Designing a nanobody against a helix-turn-helix protein

The surface covered by this nanobody centred on one helix of a helix-turn-helix domain-containing protein from Actinomycetes. That helix displayed an arginine, a tryptophan, a tyrosine and an asparagine, with more arginines on the neighbouring loops and strands.

Target sequence: MTQPNTDAPNANAAPEPPRLFTVTETSERLRVSRWQVYALINRRRLKTIRIGRRRLIAEPDLTALIKELRDEGESL

Starting nanobody: QVQLVESGGGLVQAGDSLRVSCAGSGFTYSFEVMGWFRQAPGKEREFVASIDLDGSTDYADSVRGRFTISRDNAESMMYLQMNSLKPEDTAVYYCAAMSLLGSSIYSWGFKEYWGQGTQVTVSS

Computed backbone of the complex, before any changes:
Amino acid sequence: MTQPNTDAPNANAAPEPPRLFTVTETSERLRVSRWQVYALINRRRLKTIRIGRRRLIAEPDLTALIKELRDEGESL
Amino acid sequence: QVQLVESGGGLVQAGDSLRVSCAGSGFTYSFEVMGWFRQAPGKEREFVASIDLDGSTDYADSVRGRFTISRDNAESMMYLQMNSLKPEDTAVYYCAAMSLLGSSIYSWGFKEYWGQGTQVTVSS
Repeated sequence: MTQPNTDAPNANAAPEPPRLFTVTETSERLRVSRWQVYALINRRRLKTIRIGRRRLIAEPDLTALIKELRDEGESL
Repeated sequence: QVQLVESGGGLVQAGDSLRVSCAGSGFTYSFEVMGWFRQAPGKEREFVASIDLDGSTDYADSVRGRFTISRDNAESMMYLQMNSLKPEDTAVYYCAAMSLLGSSIYSWGFKEYWGQGTQVTVSS
């Protein structure tokens, strides 16, 4: 019995990764400056994923931040 | 040790242009993001503009279309060109930057650096 080879393309596409956003896309979704996005990361309010030299934000983490801020009554 | 030093502030009349500069020193290879903030007497410091390492910019609505931020990474310089100045632009302008930390003490963050400020006064 041979093991499946994971290198082959899928007929329907590669496995669906979580949606990832750049700092710029994150700032647009939060409607704040990129400086504020970096500040949120620095204050440990927003997690990031490093892939090579890129710093990305996963959609679940962004959604969690938005919920947290809404619960606090804080504006961005 | 990183230092940010602003220059170019002064007294100008409404409608004038002025360019302020920020020089970085202290062997920082590059700043991830740099920006300008301002504080008028009796008010809280407010965001004016920022520019990322890749050149992407943000502006506060009150200055959009009048102010232009730029940076020269090779010279560790950042600039703010201020056109069509209004008395409401009167403030101390601060240069700020964030650099990625290589220390385990700051595993998630950037080190923030702030200049001492340069006064811009716009008379009517």

All structures and binding effects described here were predicted by computer, and none was measured. Residues are numbered sequentially along each chain, without an antibody numbering scheme.

In the starting model, the binder's D52 and D58, in the CDR2 loop, formed salt bridges with target R34. Binder V33, F37, A96 and M98 surrounded target W35, while binder E32, V33, M98 and F110 lay against target Y38. Each round made substitutions in the best binder so far, called the parent.

Round 1. V33L/A96Y/A97F/M98H was predicted to weaken binding. All four positions, in CDR1 and CDR3, had bordered target W35, though A97 only grazed it. The variant could not be placed reliably, so its contacts were unknown. Several new rings may have crowded the tryptophan.

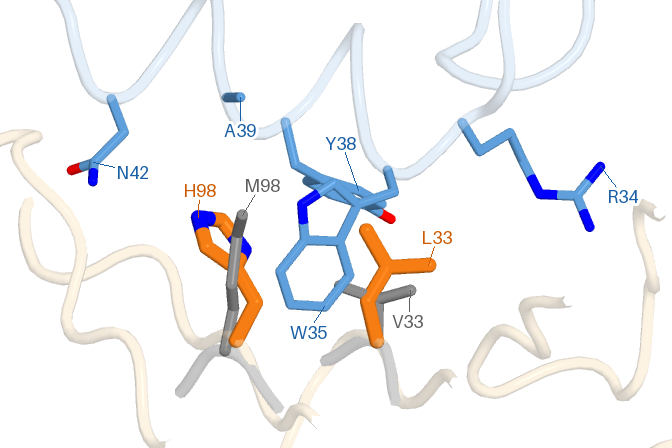
M98H and V33L laid onto the parent's pose near target W35 and Y38, with old side chains gray, new ones orange and target residues blue. Here and below, any dashes link polar atoms that lie close in one sampled model; the text goes by what most predictions agree on, which may be fewer bonds.

Round 2. With G35F/D58H/E112R, predicted affinity was lower, and no dependable pose emerged. Binder D58 had touched target S33 and held R34 by both side chain and backbone, whereas binder G35 and E112 made only glancing contact. Losing the aspartate's charge was a plausible cause, though it was not tested alone.

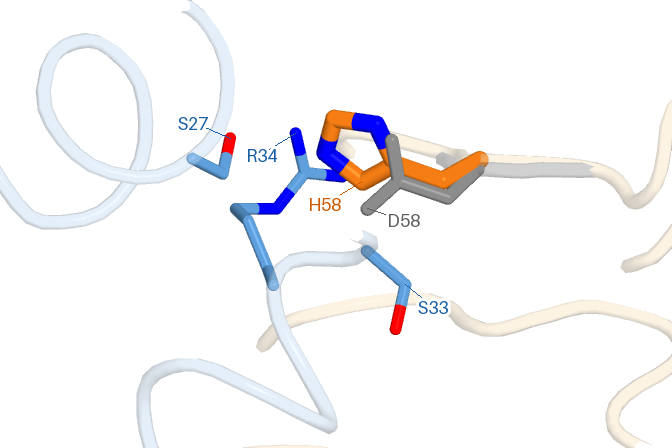
D58H overlaid on the parent's pose beside target S33 and R34.

Round 3. S56N was predicted to strengthen binding greatly. In CDR2, serine had hardly reached target R34, but asparagine rested against it. As the only substitution, it earned the credit, probably because the larger polar side chain enclosed the arginine more fully. This variant became the parent.

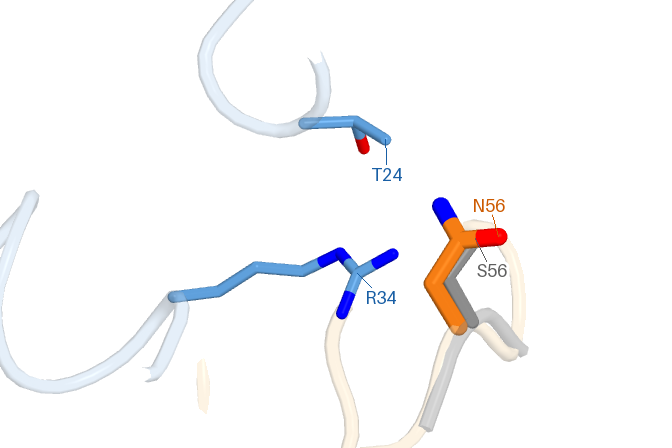
S56N with target T24 and R34.

Round 4. D52E/A97M/W108E was predicted to be highly damaging. Binder E52 kept the salt bridge to target R34 and added a hydrogen bond to Y38, while M97 stayed marginal and E108 lost a faint contact with target R44. However, the binder shifted, and its N56 and D58 no longer packed against target R34 and S33, respectively. The longer acid may have displaced its neighbours.

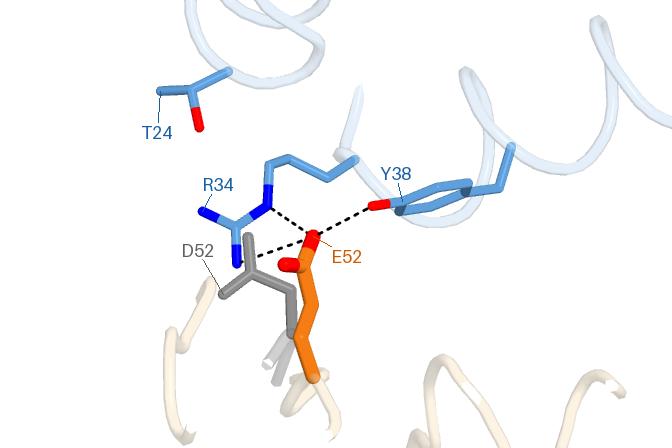
D52E with target T24, R34 and Y38.

Round 5. The M34F/G35L/D52R/L100Y variant was predicted to bind far more weakly. It had no trustworthy pose. Binder D52 had paired with target R34, so an arginine there could have brought repulsion, and leucine may have been too large where binder G35 had skimmed target W35.

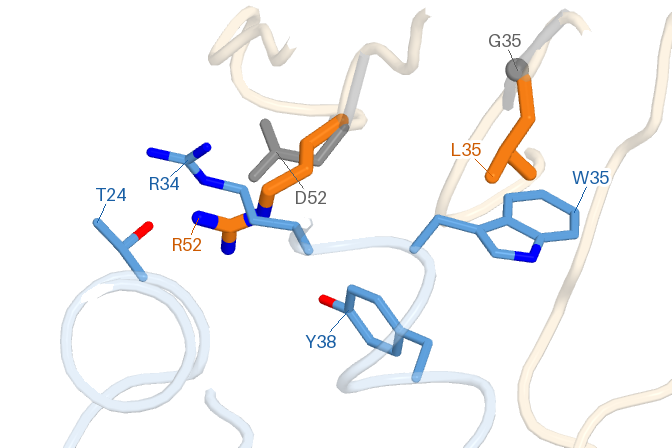
D52R and G35L laid onto the parent's pose near target R34 and W35.

Round 6. For S50V/D58T/G109R/E112D, predicted affinity was much lower, and the binding position was uncertain. Of the replaced residues, only D58 had made substantial contact. Threonine could not reproduce its salt bridge to target R34, making it a suspect, although the other substitutions may have contributed.

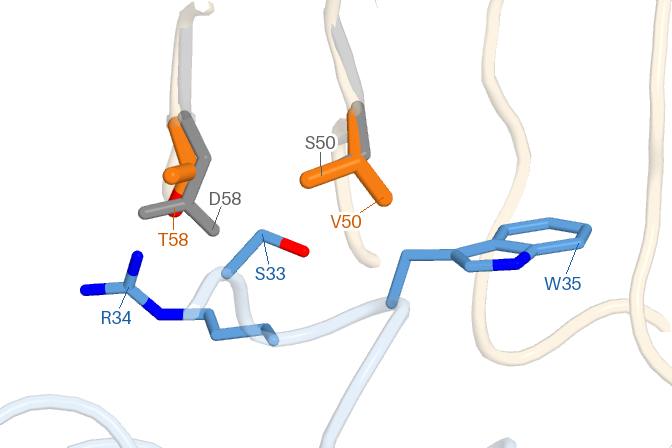
D58T and S50V overlaid on the parent's pose beside target S33, R34 and W35.

Round 7. M98Y was predicted to be tolerated, with essentially no change in binding. The CDR3 tyrosine preserved methionine's contacts with target W35, Y38 and A39 and also reached N42. A ring evidently fitted here, but the extra contact brought no clear benefit, and the parent was kept.

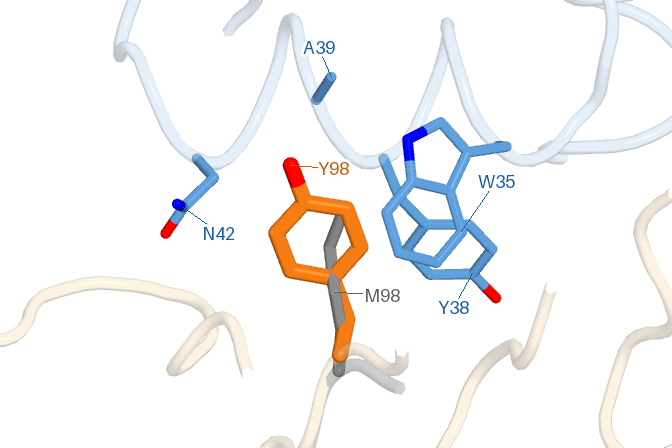
M98Y with target W35, Y38, A39 and N42.

Round 8. D52I/A97V/L100I/S107D was predicted to weaken binding sharply. No reliable complex emerged. The three CDR3 positions had made little or no contact, so the likeliest explanation lay in CDR2, where isoleucine removed a charge that had paired with target R34.

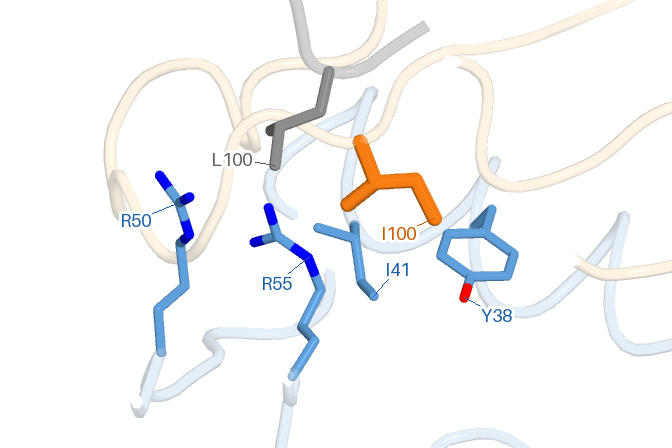
L100I laid onto the parent's pose near target R50 and R55.

Round 9. V33L/L53I/M98F/L100P was predicted to be damaging. Binder L33 added contact with target R34, F98 exchanged target A39 for N42, and I53 and P100 contributed little. Elsewhere, binder F47 met target W35, while F110 lost its packing against target N42. These mixed changes did not clearly explain the result.

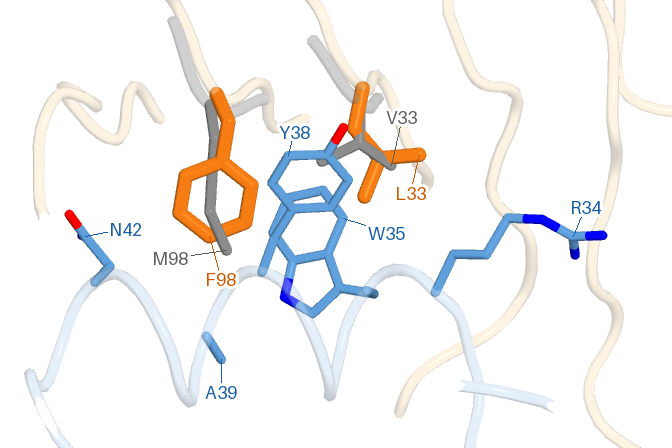
M98F and V33L with target R34, W35, Y38 and N42.

Round 10. Predicted affinity for G35A/T57D/A96F/G109D was far lower, and the variant could not be positioned with confidence. In the parent, A96 had sat against target W35, and the T57 backbone had hydrogen-bonded to target R34. As in round 1, a ring at binder position 96 may have taken space the tryptophan needed.

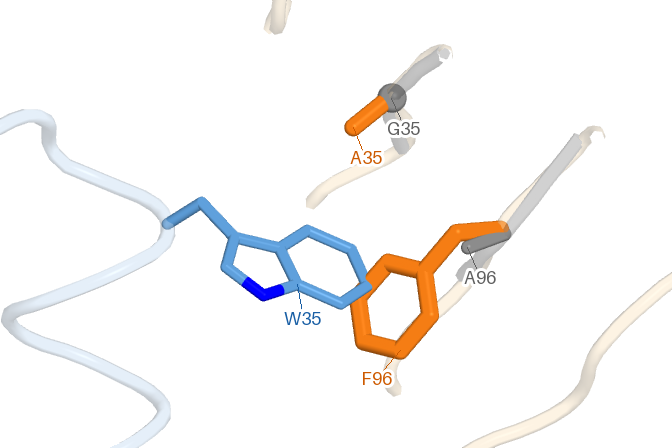
A96F and G35A overlaid on the parent's pose beside target W35.

Round 11. V33R/T57S/L100E was predicted to be severely damaging. Binder V33 had nestled against target W35 and Y38, an aromatic patch that probably suited a compact hydrocarbon better than a long, charged arginine. Without a dependable pose, that explanation remained tentative.

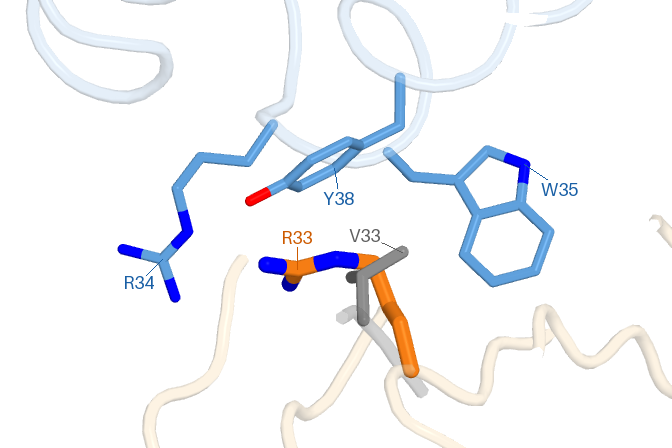
V33R with target R34, W35 and Y38.

Round 12. S30I/F31P/F110V left predicted affinity about the same, and the parent stayed. Neither CDR1 position contacted the target steadily before or after. Binder F110 had covered target Y38, I41, N42 and R55, whereas valine touched only N42, suggesting that the large ring was dispensable.

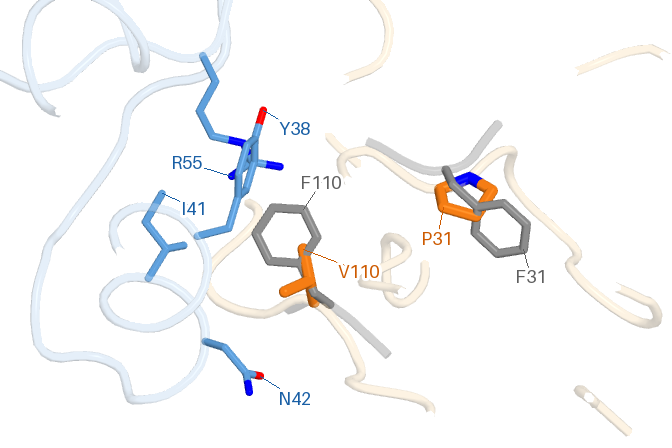
F110V and F31P with target Y38, I41, N42 and R55.

Round 13. S107G/W108G/F110V was predicted to be tolerated, without a gain, and was not carried forward. The glycines only brushed the target and V110 had no stable contact, while binder L100 settled against target R55. This part of CDR3 seemed able to shed two aromatic side chains at little cost.

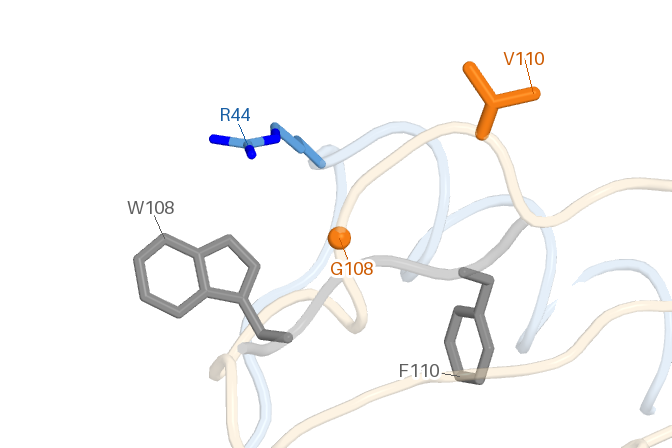
F110V and W108G with target R44, the parent laid onto the variant's pose.

Round 14. The V33L/M98Y/F110V variant was predicted to bind more tightly, and it became the parent. Binder L33 reached target R34 as well as W35 and Y38, and Y98 traded target A39 for N42. Binder V110 retained phenylalanine's contacts except with target R55. Meanwhile, binder E32 gained a hydrogen bond to target Y38 and a salt bridge to R55, the W108 backbone bonded to target T48, and F47 left target S33. Each substitution had appeared earlier without a gain, so the benefit may have depended on their fitting together around target Y38.

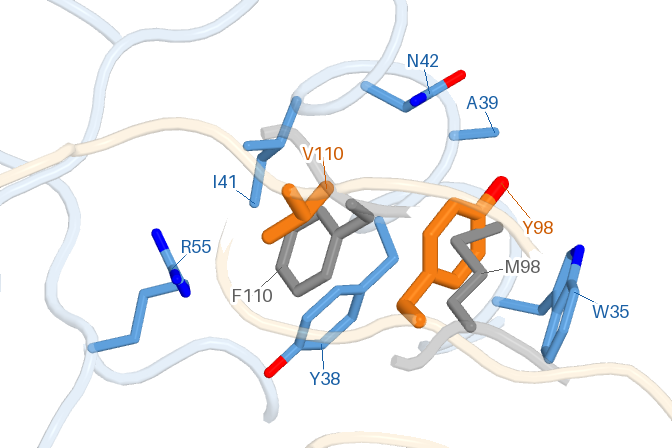
F110V and M98Y with target W35, Y38, I41, N42 and R55.

Round 15. L100P/I105P/W108G/K111I was predicted to be advantageous, and all four substitutions were carried forward. Binder G108 gave up tryptophan's packing against target R44 and K47 but kept the backbone hydrogen bonds to target T48 and R55. Binder P100 touched target R50 less than leucine had, and P105 and I111 stayed peripheral. The contacts did not account for the gain; perhaps the prolines and glycine favored the bound shape of CDR3.

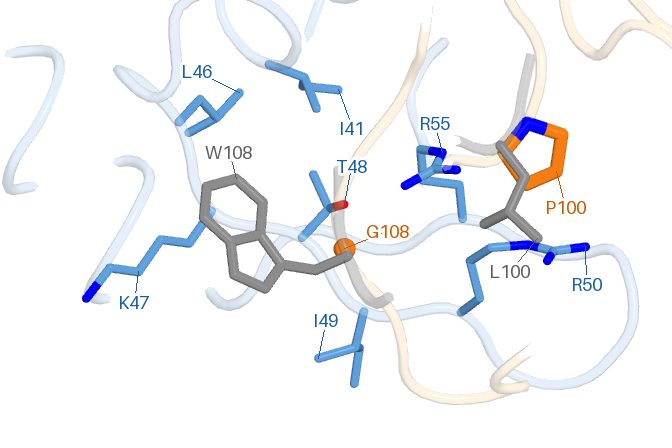
W108G and L100P with target K47, T48, R50 and R55.

Round 16. L33Y/G35M/Y106L was predicted to weaken binding greatly. Binder Y33 added a hydrogen bond to the backbone of target W35, while M35 and L106 made only light contact. However, binder A96 and Y98 lost their packing against that tryptophan, and E32 lost a salt bridge to target R50. Extra bulk in CDR1 probably distorted the pocket.

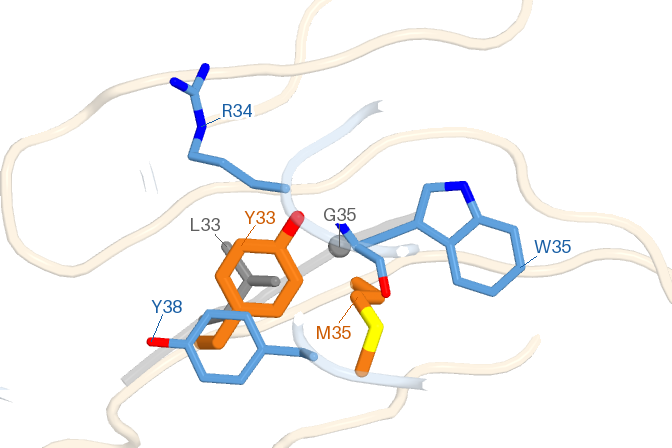
L33Y and G35M with target R34, W35 and Y38.

Round 17. S103P was predicted to be neutral and was not kept. Neither serine nor proline at this CDR3 position engaged the target steadily, which fitted the lack of an effect.

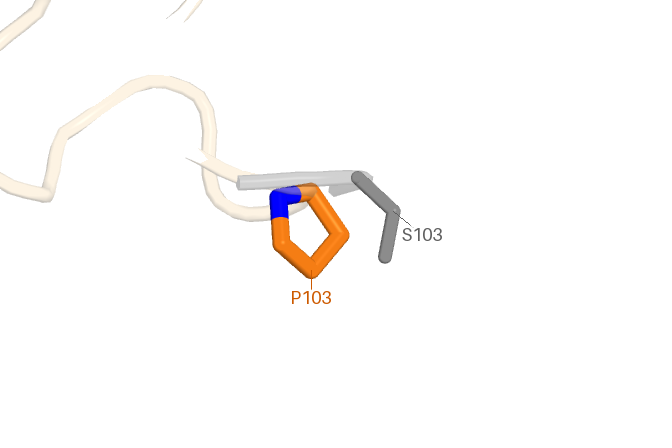
S103P, with no target residue near enough to be drawn.

Round 18. With S107G, predicted affinity was essentially unchanged, so the parent remained. Serine had grazed target R50 and R55, and glycine made a backbone hydrogen bond to R55. Binder E32 lost its salt bridge to target R50, which may have cancelled any benefit.

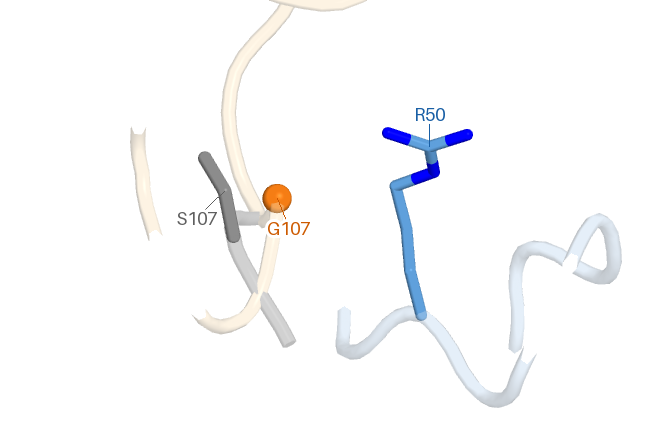
S107G with target R50.

Round 19. The D58T/L101G/P105L/G108Y variant was predicted to bind more weakly. Binder T58 offered target R34 a hydrogen bond in place of aspartate's salt bridge and packing, and neighbouring CDR2 contacts rearranged. Binder Y108 leaned on target R44 and K47 but lost the backbone bonds to T48 and R55, while G101 and L105 had no steady contact. The losses at either 58 or 108 could have been responsible.

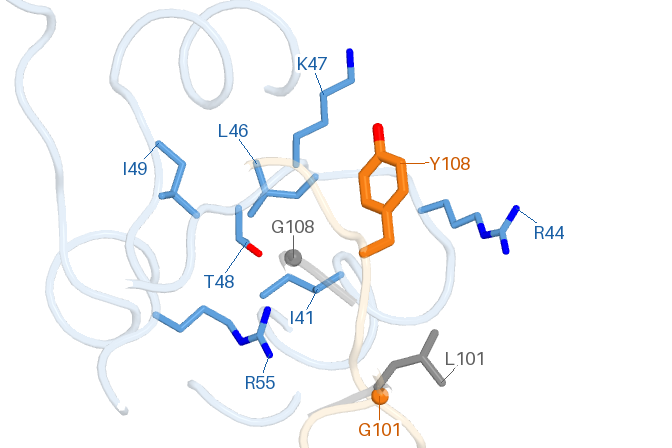
G108Y and L101G with target R44, K47, T48 and R55.

The best design overall came from round 15 and was predicted to bind far more tightly than the starting nanobody, with a confidently modelled interface. It carried V33L/S56N/M98Y/L100P/I105P/W108G/F110V/K111I.

Final nanobody: QVQLVESGGGLVQAGDSLRVSCAGSGFTYSFELMGWFRQAPGKEREFVASIDLDGNTDYADSVRGRFTISRDNAESMMYLQMNSLKPEDTAVYYCAAYSPLGSSPYSGGVIEYWGQGTQVTVSS

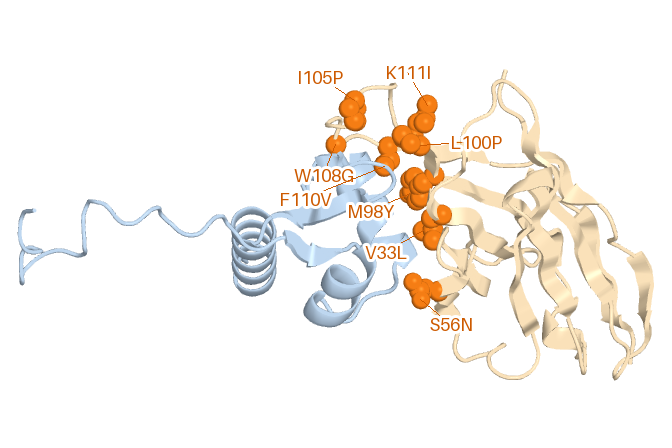
The whole final complex, with the target pale blue, the binder pale orange and side chains that differ from the start as orange spheres.

Around target R34, the predictions favored short acids at binder positions 52 and 58, a backbone hydrogen bond from T57, and asparagine at 56, the only substitution that raised predicted affinity on its own. Around target W35 and Y38, they favored a largely hydrophobic pocket built from binder L33, F37, F47, A96 and Y98, with glycine kept at 35.

Further along the site, the preferred binder used E32 to hydrogen-bond to target Y38 and pair with target R50 and R55. A modest hydrophobic side chain at binder 110 sufficed against target Y38, I41 and N42. The backbone of binder G108 and G109 engaged target R55, with G108 also bonding to target T48.

The predictions argued against replacing the binder's D52 or D58, enlarging its G35 or A96, or putting arginine or tyrosine at its position 33, although each was tried only alongside other substitutions. Overall, they favored a binder that kept negative charge beside target R34 and left room for target W35.